Engineer: A phenylalanine in a target loop marks this site, beside strands bearing both hydrophobic and charged side chains. The target is a chromo domain-containing protein from Planctomycetaceae, possibly just one domain of it.

Target: MENELAMPAKRKKLASGAKVRLKAGSTIPEVPPVNADQWTGVVIEAKGRGDALQYIVEWDEETEQRMPADFIKACEETGLFYKMACLPHQDVEACE

Starting nanobody, numbered sequentially along the chain: EVQLVESGGGLVQAGGSLRLSCVASGIDFRISYMAWYRQPPGNERDWVATIFYDKTLYADSVKGRFTVSRDNAKNTLYLQMNSLEPEDTATYYCWDIMDKIWGQGTLVTVSS

Structure prediction before any mutation:
Amino acid sequence: MENELAMPAKRKKLASGAKVRLKAGSTIPEVPPVNADQWTGVVIEAKGRGDALQYIVEWDEETEQRMPADFIKACEETGLFYKMACLPHQDVEACE
Amino acid sequence: EVQLVESGGGLVQAGGSLRLSCVASGIDFRISYMAWYRQPPGNERDWVATIFYDKTLYADSVKGRFTVSRDNAKNTLYLQMNSLEPEDTATYYCWDIMDKIWGQGTLVTVSS
């Protein structure tokens, strides 16, 4: 019986300071290709609503230390800021 | 659709200043990831400055002389260029990094 609506997923918008990680298989738009599985950081700001919700995430120092040196160099050579990203809400999850 | 329109270029004497503007439409400007590039005559486009959220980055050749900023209420990106040198002569482009959209450019000519 299909018309009993599945309860809409109660997705709570993450607050500034929330700890998050990038979900497996997600990519980071706008930076050179890099394996970013399980990169972690904190939410700085959220913008938009519904399906357009995005988070600005600043990667933590542990993640920064795992970044390949050639990735950092490629970012620096092209004026890309590798320490933060703007990510769709679907691509991140809260963590400790 | 994203559209970017640069303005504010012109002829200026060495040591002078100009402020470039890039008016954007079709984006949420507060979280946008924007850059200025410049293309000197007969050369490739070179990165000048980047702004993302509250962070800015500058190419070494312009540090201390150029400042990138934005006015979110006006959807406008700015490049304040001070202490201009003849080597700064170029067409300046704004670039929306996330949408991969260039503006049409504005010409800056610095005379000695």
């Amino acid at each position: 019986m299909e018309n009993e609506l599945a309860m809409p997923a109660k997705r709570k918008k993450l607050a500034s300071g929330a700890k998050v990680r990038l979900k497996a298989g997600s990519t980071i738009p706008e930076v050179p290709p890099v394996n970013a599985d399980q990169w972690t950081g904190v939410v700085i700001e959220a913008k938009g609503r519904g399906d357009a919700l995005q988070y600005i995430v600043e990667w933590d120092e542990e993640t920064e230390q795992r970044m390949p040196a050639d990735f950092i160099k490629a970012c620096e050579e092209t004026g890309l800021f590798y320490k933060m990203a703007c990510l769709p809400h679907q691509d991140v999850e809260a963590c400790e | 659709e994203v559209q970017l329109v640069e303005s504010g270029g012109g002829l200026v004497q060495a040591g002078g200043s100009l402020r470039l503007s890039c008016v954007a439409s079709g984006i949420d400007f507060r979280i946008s990831y924007m850059a200025w590039y410049r293309q000197p005559p007969g050369n490739e486009r070179d990165w000048v400055a980047t702004i993302f959220y509250d962070k800015t980055l500058y190419a070494d050749s312009v540090k201390g002389r150029f400042t990138v900023s934005r006015d979110n209420a006006k959807n406008t990106l700015y490049l304040q260029m001070n202490s201009l040198e003849p080597e700064d002569t170029a067409t300046y482009y704004c670039w929306d990094i996330m949408d991969k959209i260039w503006g049409q450019g504005t010409l800056v000519t610095v005379s000695s």

How does the binder sit?

Analyst: Every structure and outcome here is a prediction, with no measured affinity behind it. The binder's Y33 and T50 hydrogen-bond to the target backbone at that phenylalanine, F81, and at G79. CDR2 covers the target's I44, I56, F81 and M84, while CDR3 reaches L80 and C86. Each design is compared with the template, the best one so far.

Engineer: After I97F, is the binder predicted to attach better?

Analyst: No, less well. This CDR3 position rests on the target's L80 with either side chain. Elsewhere, the binder's D99 gains a salt bridge to K47, while its Y53 loses E45 and its M98 loses E30. The bulkier ring may nudge the binder, but these mixed shifts don't clearly explain the decline.

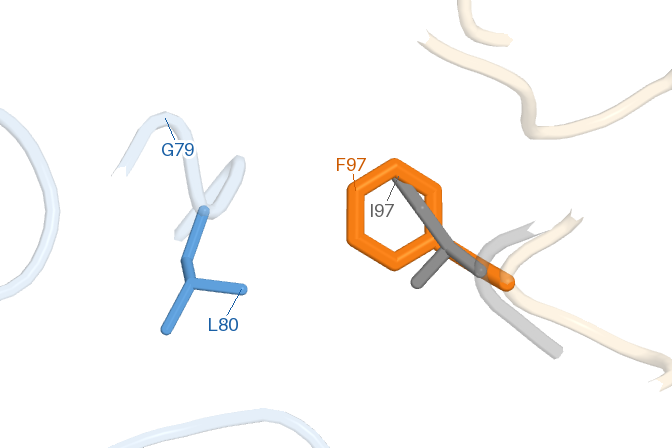
I97F near the target's G79 and L80, with the old side chain gray, the new one orange and target residues blue. In every panel, a dashed line is a polar contact in that particular model; the text goes by what most predictions agree on, which may be fewer bonds.

Engineer: Assess whether F52G damages predicted binding.

Analyst: It does, severely, and no reliable pose emerges. In CDR2, F52 lies against the target's M84, A85 and C86. Glycine removes the ring and loosens the backbone, probably leaving that hydrophobic surface uncovered.

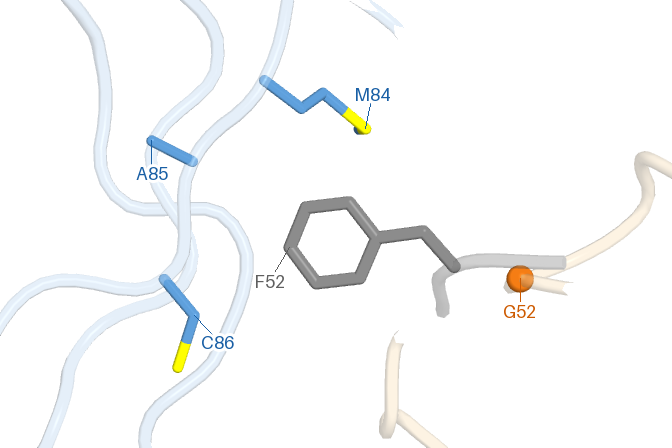
F52G beside the target's M84, A85 and C86.

Engineer: Does Y53M strengthen the modelled hold?

Analyst: No, it stays roughly where it was. The CDR2 tyrosine touches the target's I44, E45, I56 and M84, whereas methionine keeps only I44. The ring appears dispensable, perhaps helped by new packing of the binder's W47 on T78 and T50 on F81. The template keeps tyrosine.

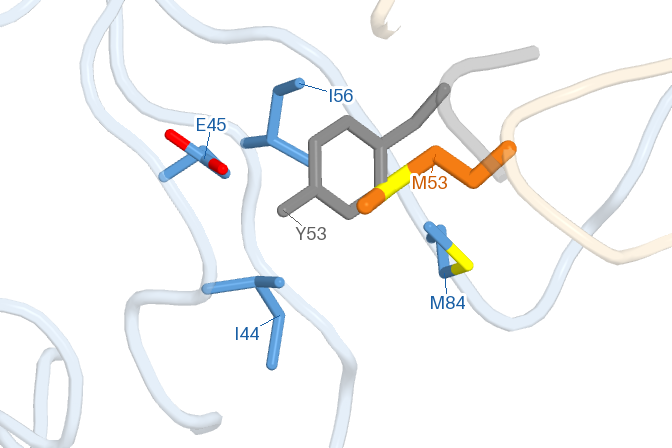
Y53M with the target's I44, E45, I56 and M84.

Engineer: Is the L57V design predicted to be a poorer binder than the template?

Analyst: Yes, poorer. Both side chains at this CDR2 position meet the target's F81, but the binder's I97 loses L80 and its Y53 loses E45. The shorter valine may seat the binder less snugly against the loop.

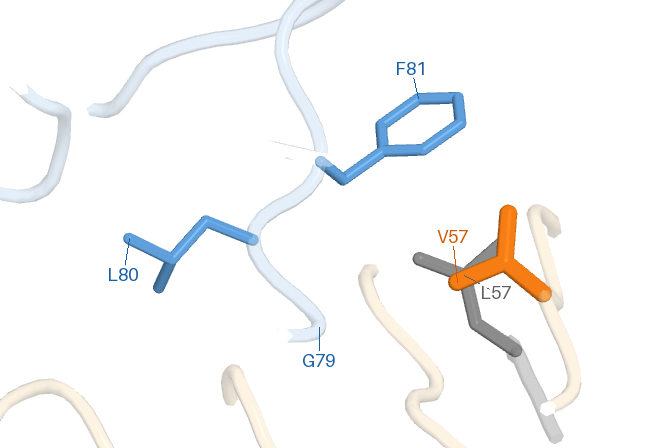
L57V next to the target's G79, L80 and F81.

Engineer: With Y53R, is attachment expected to improve?

Analyst: Yes, it attaches better. Arginine gives up tyrosine's broad hydrophobic contact, but forms a salt bridge with the target's E45 and a hydrogen bond to the I44 backbone. A long, positive side chain seems to suit this acidic spot, supplying interactions that methionine cannot. This design becomes the template.

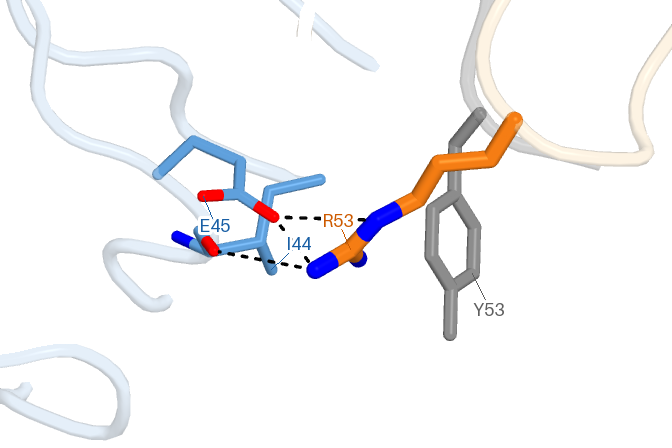
Y53R alongside the target's I44 and E45.

Engineer: Does T50E harm computed binding?

Analyst: It does, badly, leaving no dependable pose. T50, in CDR2, hydrogen-bonds to the target's G79 backbone and nestles against F81. Glutamate is longer, is charged and lacks a hydroxyl to donate to a backbone carbonyl, so it probably fits this close approach poorly.

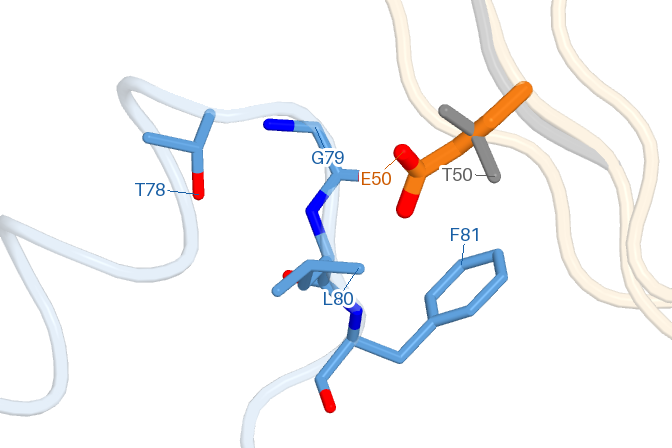
T50E by the target's T78, G79, L80 and F81.

Engineer: Do Y33R and F52D together tighten the predicted grip?

Analyst: No, it gets far weaker, and the complex cannot be placed with confidence. In the template, Y33 of CDR1 bonds to the target's F81 backbone and contacts M84, while F52 covers I44, I56, F81 and M84. Putting charges on this hydrophobic patch is likely costly, though the blame can't be divided between them.

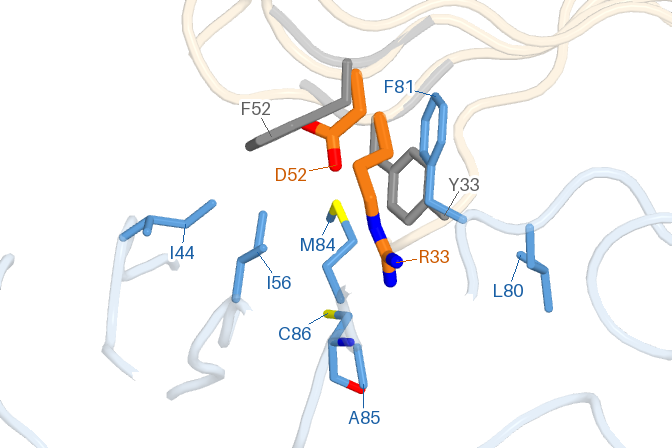
Y33R and F52D amid the target's I44, I56, F81 and M84.

Engineer: Does R53N make a poorer binder in the predictions?

Analyst: Yes, a far poorer one, with no trustworthy pose. Asparagine lacks the charge for arginine's salt bridge to the target's E45 and may not reach the I44 backbone. Uncharged tyrosine and methionine are tolerated here in the starting design, so length probably matters as well as charge.

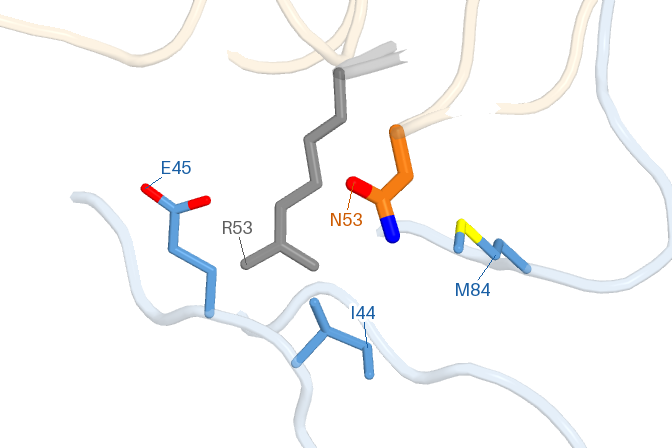
R53N near the target's I44, E45 and M84.

Engineer: After T50V with R53T, does the modelled binder attach better?

Analyst: No, far less well, and its placement is uncertain. Valine has threonine's shape without the hydroxyl that can bond to the target's G79. Threonine at 53 is short and cannot form the salt bridge with E45. Either loss could be responsible.

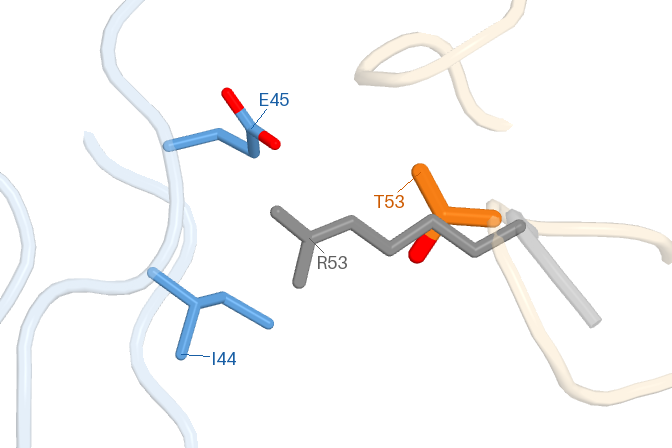
R53T with the target's I44 and E45.

Engineer: Assess whether M98R hurts predicted binding.

Analyst: It does, heavily, and no convincing pose is found. The template's M98, in CDR3, lies against the target's K47, I56 and C86. Arginine would bring a positive charge beside a lysine and onto nonpolar surface, which plausibly explains the loss.

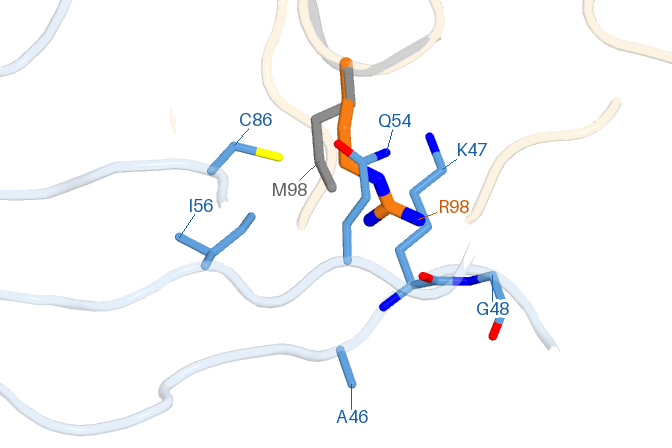
M98R among the target's K47, Q54, I56 and C86.

Engineer: Are Y33P and L57I together expected to strengthen binding?

Analyst: No, it becomes much weaker. Proline touches the target's M84 but loses tyrosine's hydrogen bond to F81. Isoleucine keeps F81 and trades G79 for Y82. The binder shifts, and its T50 no longer bonds to G79. Losing these backbone anchors is a likely cause, though neither change is isolated.

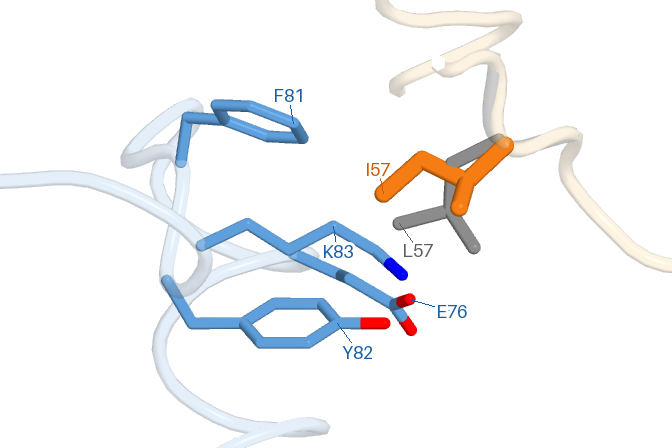
L57I near the target's E76, F81, Y82 and K83.

Engineer: Is L57W computed to bind more poorly than the template?

Analyst: Yes, much more poorly, without a settled pose. Leucine fits against the target's G79 and F81, where tryptophan may simply be too large. Since the smaller valine also falls short, the position seems to prefer leucine's size and shape.

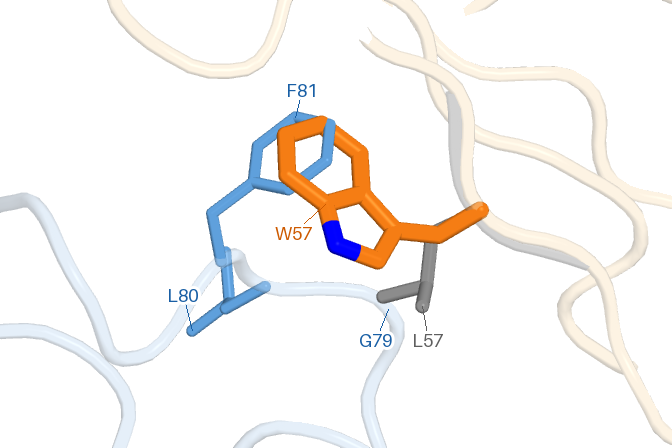
L57W beside the target's G79, L80 and F81.

Engineer: Do T50I and R53V give better predicted attachment?

Analyst: No, far worse, and no pose is credible. These nonpolar side chains can supply neither T50's hydroxyl near the target's G79 nor R53's polar links to I44 and E45. As with the earlier pair at these positions, the effects can't be separated.

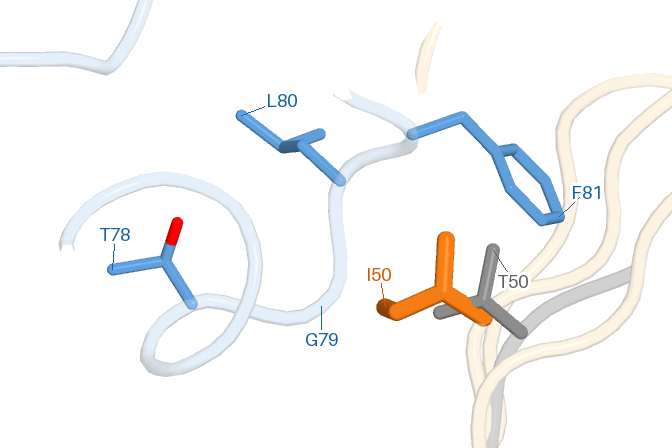
T50I next to the target's T78, G79, L80 and F81.

Engineer: Assess whether F52Y with K55R damages modelled binding.

Analyst: It doesn't; binding improves. Tyrosine keeps the ring's contacts with the target's I44, I56, F81 and M84 and adds a hydrogen bond to E45. Arginine at 55, also in CDR2, preserves lysine's salt bridge to E58 and contact with F81. The binder's R53 loses its bond to I44. The new hydroxyl is a plausible contributor, but the gain belongs to the pair, and both enter the template.

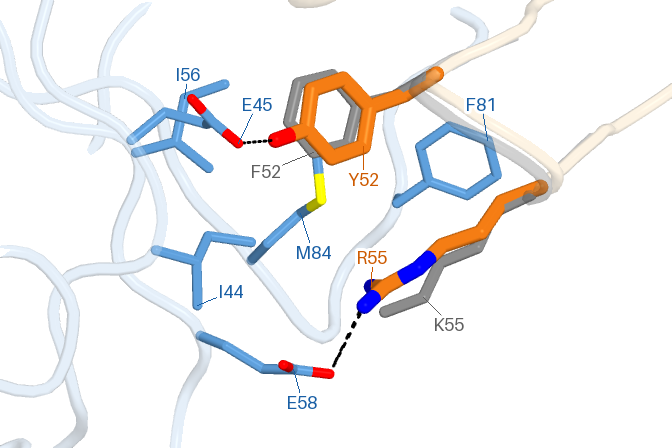
F52Y and K55R with the target's I44, E45, I56, E58, F81 and M84.

Engineer: Does Y33H strengthen the computed hold?

Analyst: No, it is far weaker, with no reliable placement. Tyrosine lies on the target's F81 and M84 while bonding to the F81 backbone. Histidine is aromatic too, but shorter and more polar, and probably cannot do both jobs.

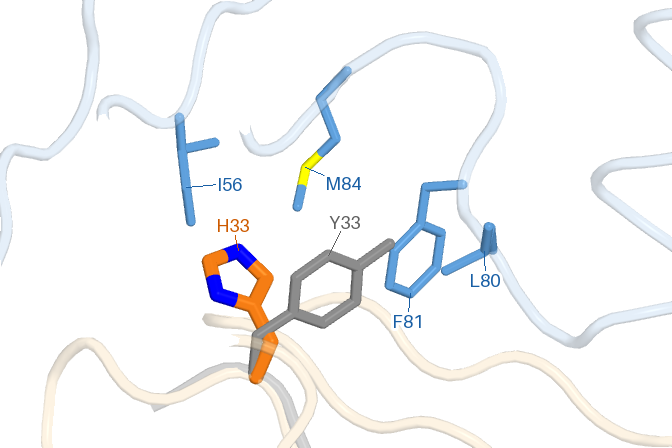
Y33H near the target's I56, L80, F81 and M84.

Engineer: Is the F29D design a poorer binder, as modelled?

Analyst: No, it is a better one. F29, in CDR1, has no consistent target contact, and aspartate only grazes the target's K47. Its neighbors do more: the binder's D28 and R30 gain backbone hydrogen bonds with K47, and R30 forms a salt bridge with E45, which I31 no longer touches. The benefit is probably indirect, through a rearranged CDR1. The template takes this change.

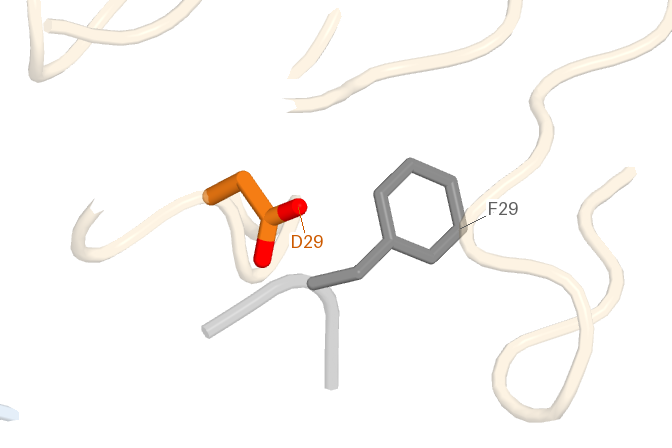
F29D, with no target residue close enough to be drawn.

Engineer: After T50R, is the binder predicted to attach better?

Analyst: No, far less well. Arginine reaches the target's E30 for a salt bridge and touches G79 and L80, but gives up threonine's hydrogen bond to G79. The binder also loses the bonds from Y33 to F81, D28 to K47 and S32 to E45. Like glutamate, it seems too long for this spot, and the new charge pair doesn't compensate.

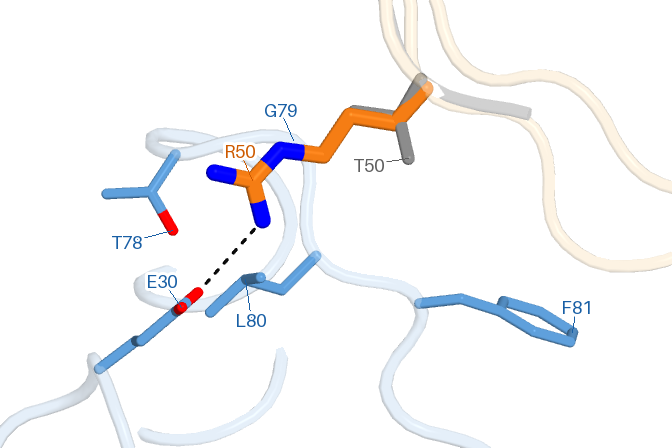
T50R with the target's E30, T78, G79, L80 and F81.

Engineer: Which design comes out best overall?

Analyst: The one carrying F29D, F52Y, Y53R and K55R. It is predicted to bind far better than the start, with a confidently modelled interface in which R53 again bonds to the target's I44 backbone.

Its sequence: EVQLVESGGGLVQAGGSLRLSCVASGIDDRISYMAWYRQPPGNERDWVATIYRDRTLYADSVKGRFTVSRDNAKNTLYLQMNSLEPEDTATYYCWDIMDKIWGQGTLVTVSS

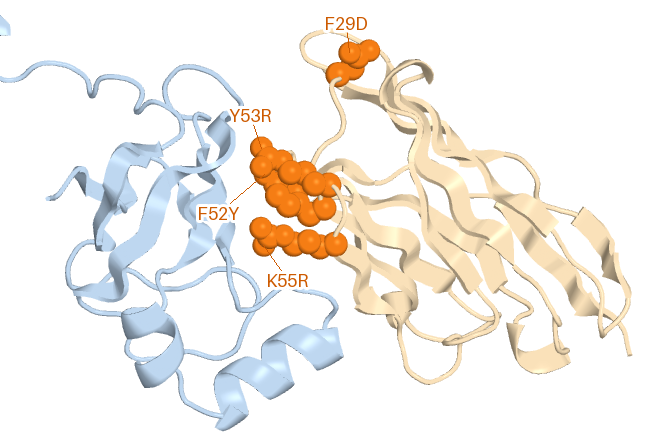
The whole final complex, with the target pale blue, the binder pale orange and side chains that differ from the start as orange spheres.

Engineer: So what does this target want from a binder?

Analyst: The predictions favor a close fit to the target's loop from G79 to F81. That means tyrosine at binder position 33 and threonine at 50 to bond with its backbone, with leucine at 57 and isoleucine at 97 packed alongside. The hydrophobic surface around the target's I44, I56, M84 and C86 suits an aromatic ring at 52 and methionine at 98.

Around that core, they favor positive side chains at binder positions 30, 53 and 55, facing the target's E45 and E58. Tyrosine's hydroxyl at 52 also reaches E45, and aspartate at 29 appears to help CDR1 engage K47.

They disfavor long, charged side chains at 50, histidine at 33, loss of the ring at 52, short side chains at 53, resizing 57, phenylalanine at 97 and arginine at 98. Added polar contacts look useful where the backbone bonds to the loop and the hydrophobic packing stay intact.